Mutations in a minibinder against an FAD-binding oxidoreductase

The target was an FAD-binding oxidoreductase from Pseudomonadota, possibly a single domain of it.

Target sequence: RLYPQPEAVSAAVCNFPTLDAAVQSVIGIIQMGVPVARVEFMDAASVRSVNLHSKLTLRETPLLVFEFHGSPAGVQEQAETVQAITAEHGGMDFEWA

Starting binder sequence: NFYEEKFDELIDKLEEIFDEAEDRQELEDKKDEAVADFEEKVLERAEEGEEDIEEAKEFILRMMPIIHVIVIILLIKKKNQ

Backbone model:
């Protein structure tokens, strides 16, 4: 019998200048083999809606949301790799925790 | 309108919860309760005959992705405080 170790769960968000930049980032992440648990997309109009209904002041551009699961070190490695790939494709305002 | 008013109240409450909660369980419990209360208020208004129940459900479904992104971003910002 093995006890599963508790997984660390983290998330990241990143804005992009265009839909194509966001798409190319996801393709790059898949090609690099980064095992992200979840990727979600939000278009600029929806980001505007977030700003209108909250105190948040996001850049009104396409946005990706990532979720990472794994060991604390594994999660950090995923976040750092995703950050680098998104930056290659013009990603802006990357935050994770 | 009533639905948008309740949505704005939910977002204000979420911002307060993430600002004030001191542990993960409390945060999750209060977040889940606030979202459930929002859904209940919208559906109760529709049942009282003010609006079509299907329109109320569509509003809730349309708002859920927005709520999800707001929650994720609030969580990231709290963890990075």
């Amino acid at each position: 019998r093995l006890y599963p170790q508790p997984e660390a769960v983290s998330a990241a968000v990143c804005n992009f200048p265009t839909l194509d930049a966001a798409v190319q980032s996801v393709i790059g992440i898949i090609q690099m083999g980064v095992p992200v648990a979840r990727v979600e997309f939000m278009d600029a109009a929806s980001v505007r809606s977030v700003n209108l209904h909250s105190k948040l002041t996001l850049r009104e551009t396409p946005l990706l949301v990532f979720e990472f699961h794994g060991s604390p070190a594994g999660v950090q490695e995923q976040a750092e790799t995703v950050q680098a790939i998104t930056a290659e494709h013009g990603g802006m305002d990357f935050e994770w925790a | 309108n009533f639905y948008e008013e309740k949505f704005d109240e939910l977002i204000d409450k979420l911002e307060e919860i993430f600002d004030e909660a001191e542990d993960r369980q409390e945060l999750e419990d209060k977040k889940d309760e606030a979202v459930a209360d929002f859904e209940e208020k919208v559906l109760e208004r529709a049942e009282e005959g003010e609006e079509d129940i299907e329109e109320a459900k569509e509003f809730i479904l349309r708002m859920m992705p927005i709520i999800h992104v707001i929650v994720i971003i609030l969580l990231i910002k709290k963890k990075n405080q």

All structures and changes in binding described here were predicted by computation, and none was measured.

1. The variant carrying H68L and N80A scored below the starting design. On the binder's third helix, H68 had hydrogen-bonded to target E40, and N80 to the backbone of target W96. Leucine could only rest against E40 and alanine made no lasting contact, so either missing bond may have contributed.

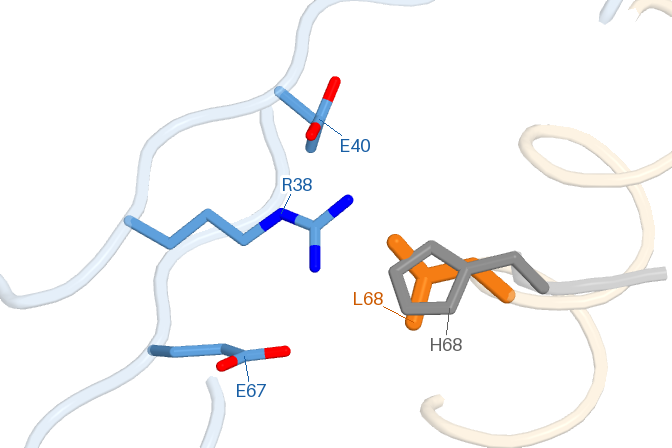
H68L is shown with target R38, E40 and E67, with the old side chain in gray, the new one in orange and target residues in blue. Only one of the repeated predictions is pictured each time, with dashes for its possible hydrogen bonds; the text follows the consensus of the predictions, so the two can differ.

2. F7E with I11V, both in helix 1, was predicted to impair binding. E7 kept phenylalanine's contact with target H53 and added a hydrogen bond, while V11 still met target H53 and S54. Binder D8, however, lost its own bond to H53, so one polar partner had effectively replaced another as the aromatic ring was given up.

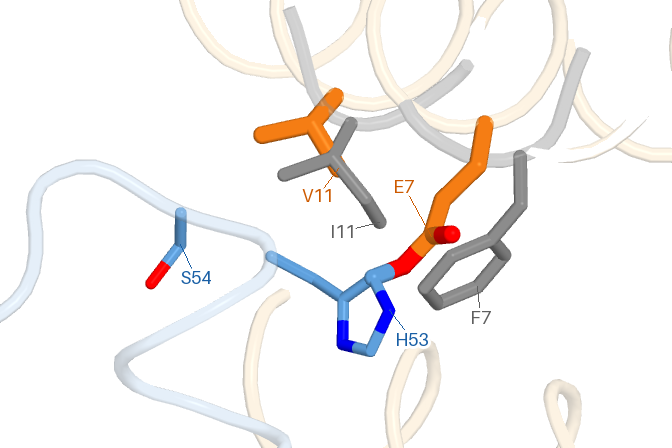
I11V and F7E are shown beside target H53 and S54.

3. Together, I76T and K77R scored far below the starting design. I76 had lain against target A11, A12, V13, E95 and W96, and K77 had touched target L56 and formed a salt bridge with E95. The variant could not be placed on the target with confidence. Arginine preserves the charge, making the smaller, polar threonine the likelier cause, although neither was tested alone.

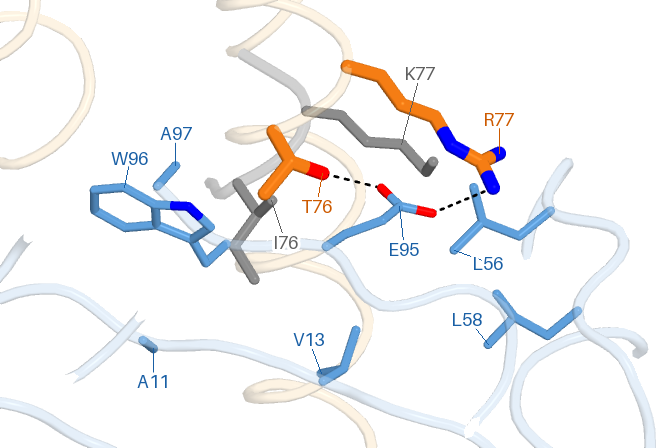
I76T and K77R are shown with target A11, V13, L56, L58 and E95 to A97.

4. A large impairment of binding was predicted for I72P with N80A. Proline kept isoleucine's contact with target V65 but not with target A11, and the bonds from binder positions 80 and 68 disappeared. Lacking a backbone NH, proline may also have distorted the main binding helix.

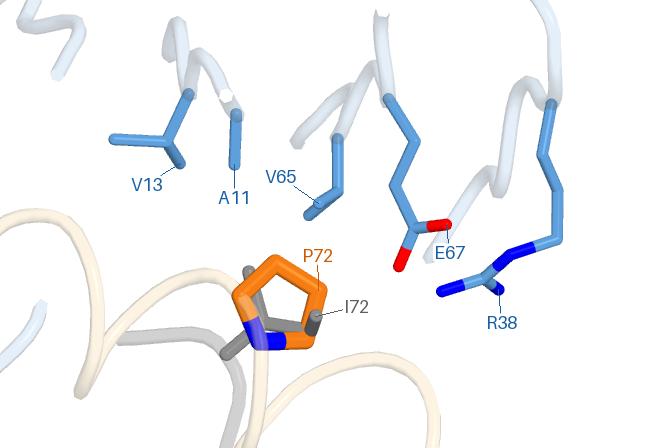
I72P is shown among target A11, V13, R38, V65 and E67.

5. D19E and L75W yielded a variant that scored above the starting design. Neither residue at position 19 engaged the target steadily, nor had L75, but W75 reached target S10, A11 and A97. The broad indole ring plausibly helped by covering small strand residues beyond leucine's reach. This variant became the working design.

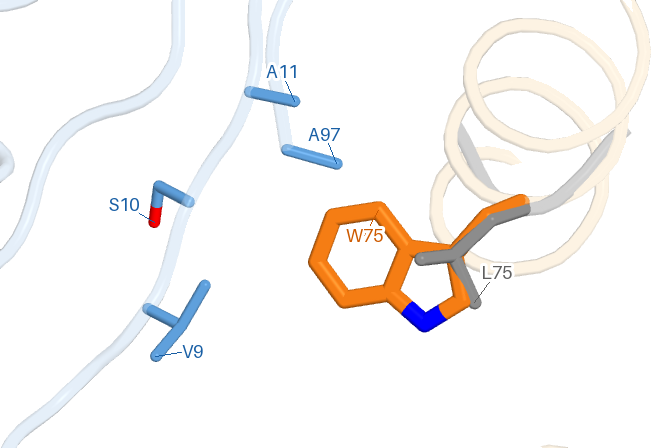
L75W is shown with target V9, S10, A11 and A97.

6. The combination of E15R, P65G and V69I fell far below the working design. E15 had lain against target S54 and K55 and hydrogen-bonded to the K55 backbone, whereas arginine, possibly repelled by the lysine, held no steady contact. Glycine gave up proline's faint touch on target M42. I69 met target M42 and V65 as valine had, but neighboring binder residues lost contacts with target V13, V50 and L56.

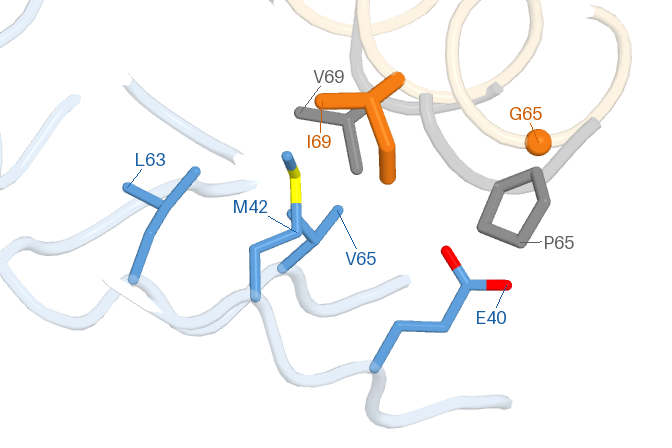
V69I and P65G are shown with target E40, M42, L63 and V65.

7. Binding was predicted to be impaired by E15Q with I70L. Q15 lost the bond to the target K55 backbone and only grazed target S54. I70 had sat firmly against target V50 and L56, which leucine merely brushed, suggesting that side-chain shape mattered as well as hydrophobicity. The bond from binder H68 to target E40 was also lost.

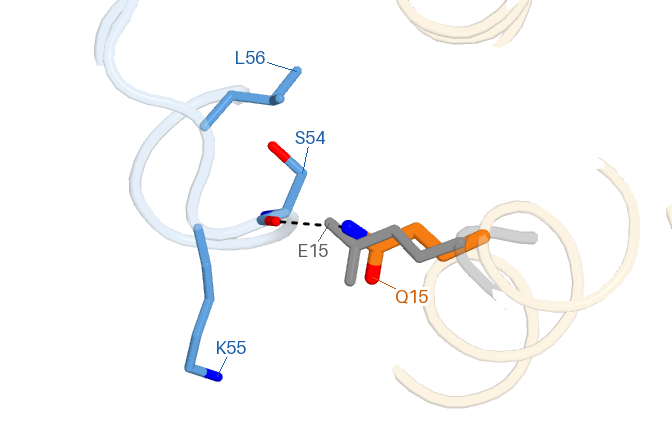
E15Q is shown beside target S54, K55 and L56.

8. The variant with I11V, I66M and K77R scored above the working design. I66 had only skimmed target M42, S49 and V50, while the longer, flexible methionine settled against the helical residues S49 and V50, a possible source of the gain. V11 still met target S54, and R77 kept the salt bridge to target E95 without lysine's contact with target L56. All three mutations were carried forward, their presence here showing that I11V and K77R could be tolerated.

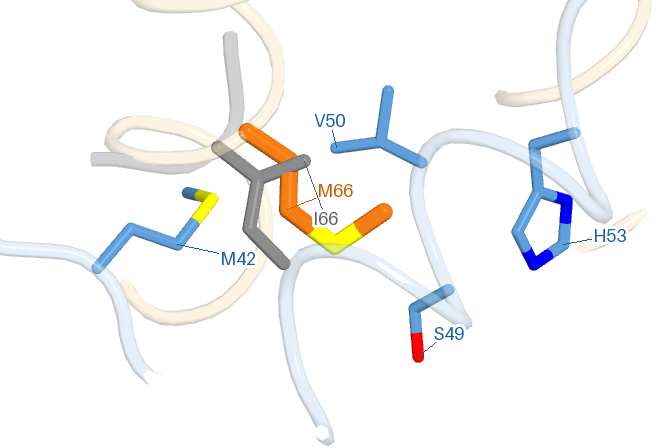
I66M is shown with target M42, S49, V50 and H53.

9. Introducing P65W and I73M was predicted to impair binding. Tryptophan pressed against target M42, which proline had scarcely reached, and M73 met target V13, L56 and L58 just as isoleucine had. Binder W75 lost its contact with target A97, but otherwise the contacts did little to explain the decline.

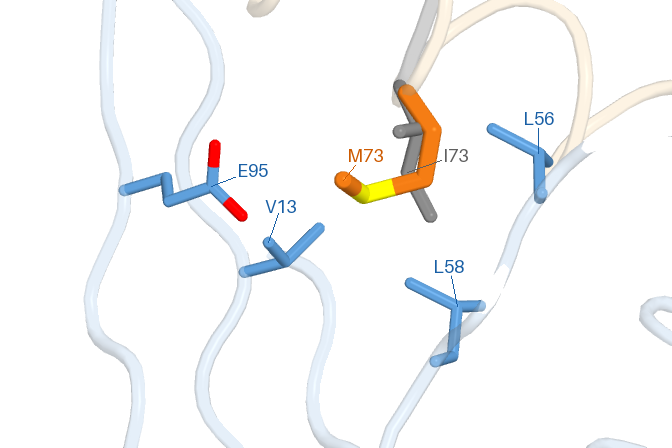
I73M is shown among target V13, L56, L58 and E95.

10. With D8E and V11F, the design scored below the working design. The longer glutamate touched target H53 without aspartate's hydrogen bond. F11 spread from target S54 onto K55 and L56, while binder E15 lost its hold on K55, perhaps displaced by the ring. A new salt bridge between binder D12 and target K55 evidently did not compensate.

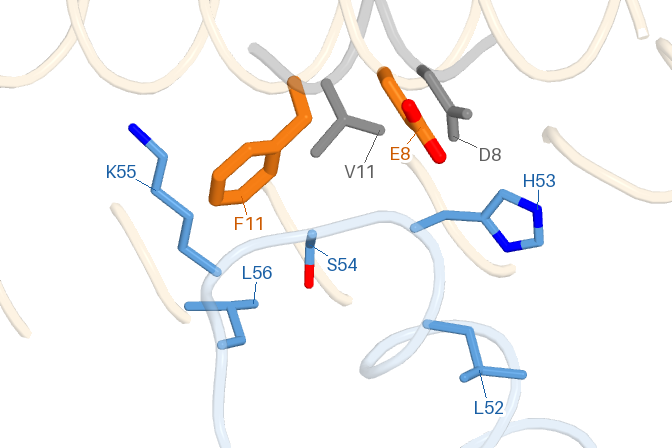
V11F and D8E are shown with target residues L52 to L56.

11. D8G, E15F and R77T were jointly predicted to impair binding. They removed, respectively, the hydrogen bond to target H53, the bond to the target K55 backbone and the salt bridge to target E95. G8 and T77 made no stable contacts, and the packing of F15 against target K55 and L56 appeared insufficient to replace these polar links.

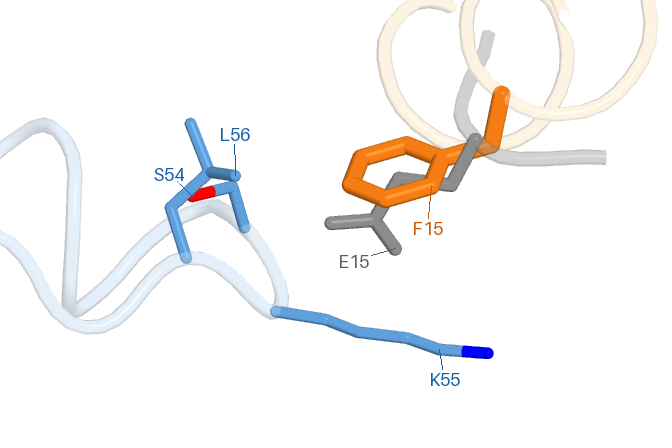
E15F is shown beside target S54, K55 and L56.

12. E15M with I73V scored about level with the working design and was not kept. Methionine lost the backbone bond but lay along target S54 and K55. Valine, β-branched like isoleucine, retained the contacts with target V13, L56 and L58. The hydrogen bond from position 15 thus seemed dispensable, at least in this pairing.

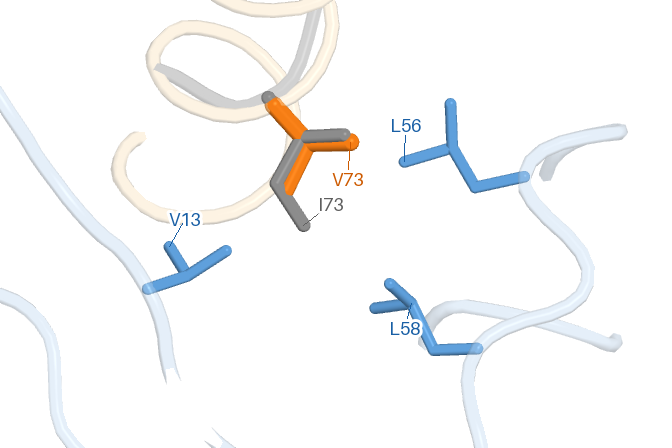
I73V is shown with target V13, L56 and L58.

13. L27A and K79A were predicted to improve binding. Position 27, in helix 2, had no steady target contact before or after, and A79 largely gave up lysine's contact with target A97. Elsewhere, binder R24 gained a hydrogen bond to the target V9 backbone and R77 packed against target E95, so the benefit may have been indirect. Both mutations entered the working design.

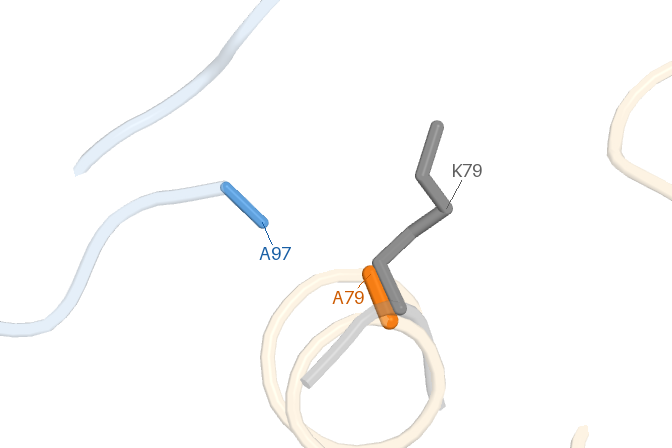
K79A is shown next to target A97.

14. The pair I72E and W75L scored below the working design. E72 kept the contact with target V65, lost target A11 and placed a negative charge near target E67, where repulsion would be expected. Returning to leucine at 75 removed the contacts with target S10 and A97, and binder H68 no longer bonded to target E40.

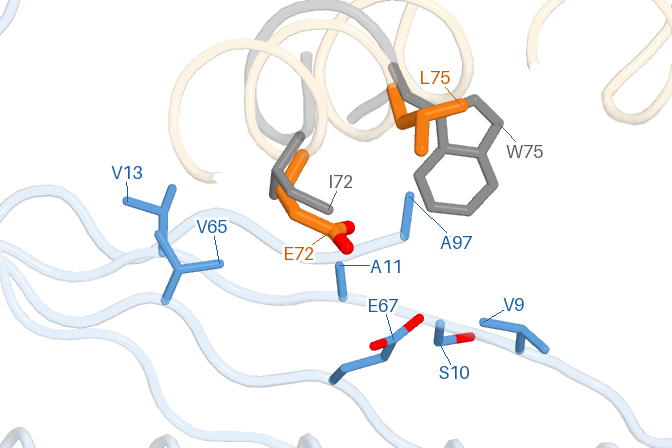
I72E and W75L are shown with target V9 to A11, V13, V65, E67 and A97.

15. Impaired binding was predicted for E15W, I73E and R77K together. W15 bonded to the backbone of target S54 instead of K55 and touched target L56. E73 still met target V13, L56 and L58, but put a carboxylate on this hydrophobic patch and close to target E95, probably at a cost. K77 rested on L56, lacking both arginine's bond to that residue's backbone and its salt bridge to E95.

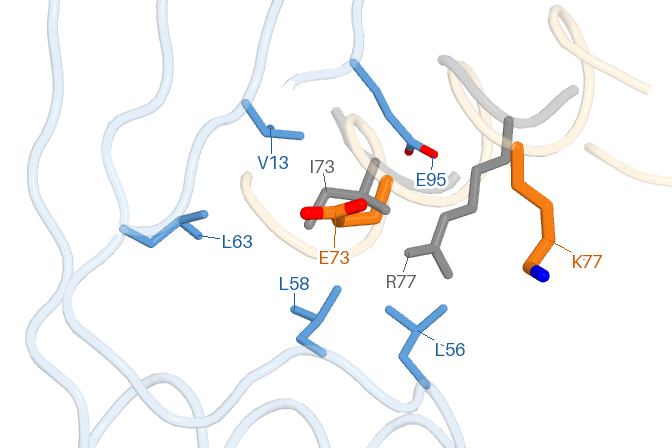
I73E and R77K are shown with target V13, L56, L58, L63 and E95.

16. M66V with I76L scored far below the working design. V66 still reached target S49 and V50, and L76 kept most of isoleucine's partners, exchanging target A12 for A97. Nearby, binder L74 and R77 lost interactions with target L56, and W75 lost target S10. Leucine's different branching may have unsettled this end of the helix, though the shorter residue at 66 could also have mattered.

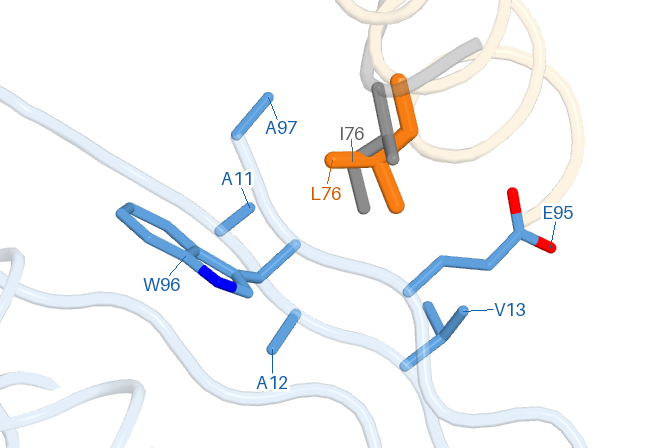
I76L is shown among target A11 to V13 and E95 to A97.

17. V69S and R77Y were predicted to impair binding severely. Serine stayed against target M42 but offered less nonpolar surface than valine. Tyrosine lay on target L56, L58 and E95, yet supplied neither the salt bridge nor the backbone bond made by arginine. Binder H68 also lost its bond to target E40, and I70 its contact with target L56.

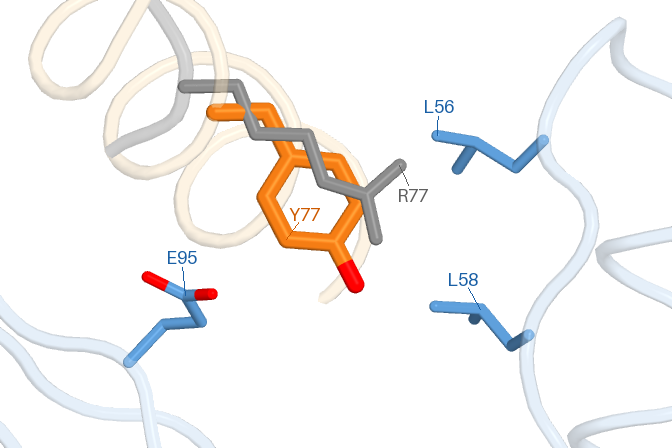
R77Y is shown with target L56, L58 and E95.

18. The R24V and I76A variant scored well below the working design, a large drop. Valine could not reproduce arginine's bond to the target V9 backbone. A76 retained target E95 and W96 but no longer reached target A11, A12 or V13. Binder I72 moved off target V65 toward A12 and V13, as though filling the vacated space.

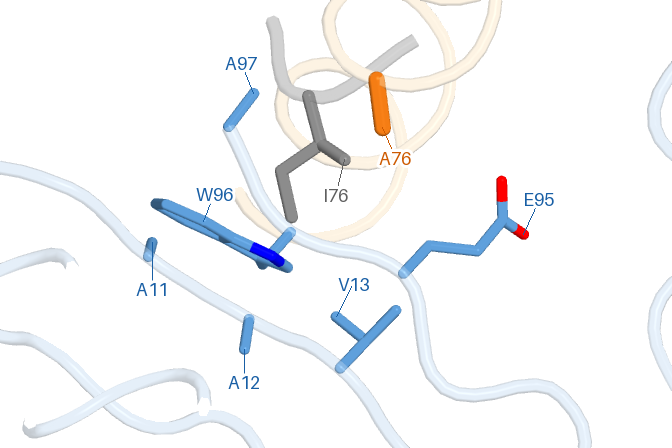
I76A is shown among target A11 to V13 and E95 to A97.

19. For F7Y, F18K and V69I, a large impairment of binding was predicted. Y7 met target H53 as phenylalanine had, position 18 remained without steady target contact, and I69 added target V65 to its contact with target M42. However, the binder shifted on the target and R77 lost its bond to the target L56 backbone. Extra bulk at 69, or lysine disturbing the binder's own packing, might have been responsible.

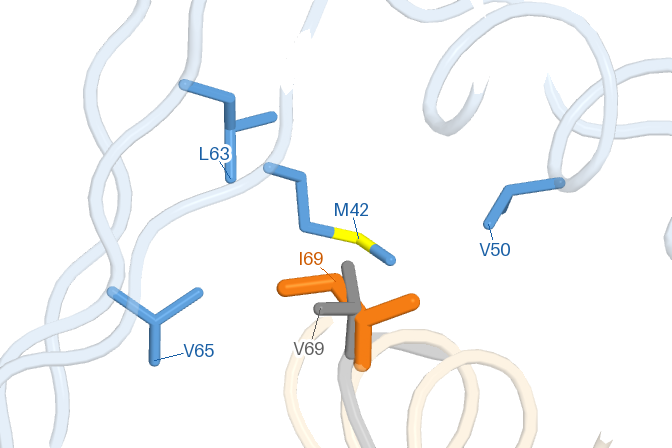
V69I is shown with target M42, V50, L63 and V65.

The best design was variant 13, which carried I11V, D19E, L27A, I66M, L75W, K77R and K79A. It scored far above the starting design, and its interface was predicted with confidence.

Final binder sequence: NFYEEKFDELVDKLEEIFEEAEDRQEAEDKKDEAVADFEEKVLERAEEGEEDIEEAKEFILRMMPMIHVIVIILWIRKANQ

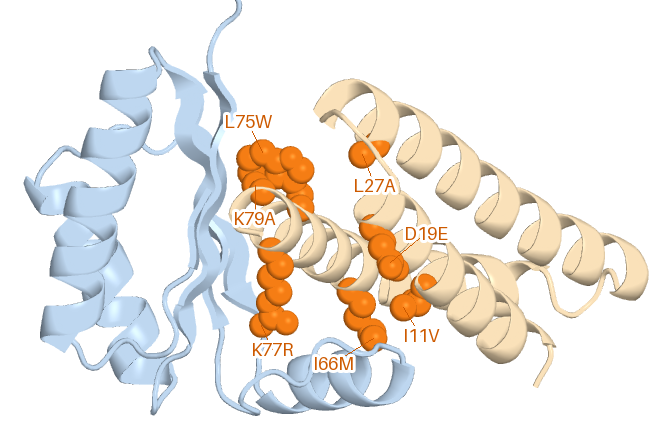
The final complex is shown with the target in pale blue, the binder in pale orange and side chains that differ from the start as orange spheres.

Against this target, the predictions favored a hydrophobic face on binder helix 3, built largely from β-branched residues. I76 covered target A11 to V13, E95 and W96, and every variant replacing it with threonine, leucine or alanine scored far lower. V69 met target M42, and variants with isoleucine or serine there fared similarly. I70 lay on target V50 and L56, I72 on target A11 and V65, and isoleucine or valine at 73 on target V13, L56 and L58. At the margins, longer side chains accompanied gains, with M66 on target S49 and V50 and W75 on target S10 and A97.

Around this face, the predictions favored polar partners: H68 for target E40 and E67, a positive residue at 77 for target E95, N80 for the target W96 backbone and R24 for the target V9 backbone. On helix 1, F7 and D8 suited target H53, a compact residue at 11 suited target S54, and glutamate or methionine at 15 suited target K55. They disfavored acidic residues at 72 and 73, proline at 72, and aromatic rings that added contacts at the expense of these polar links. Because mutations were always made in groups, each single-position preference remained an inference.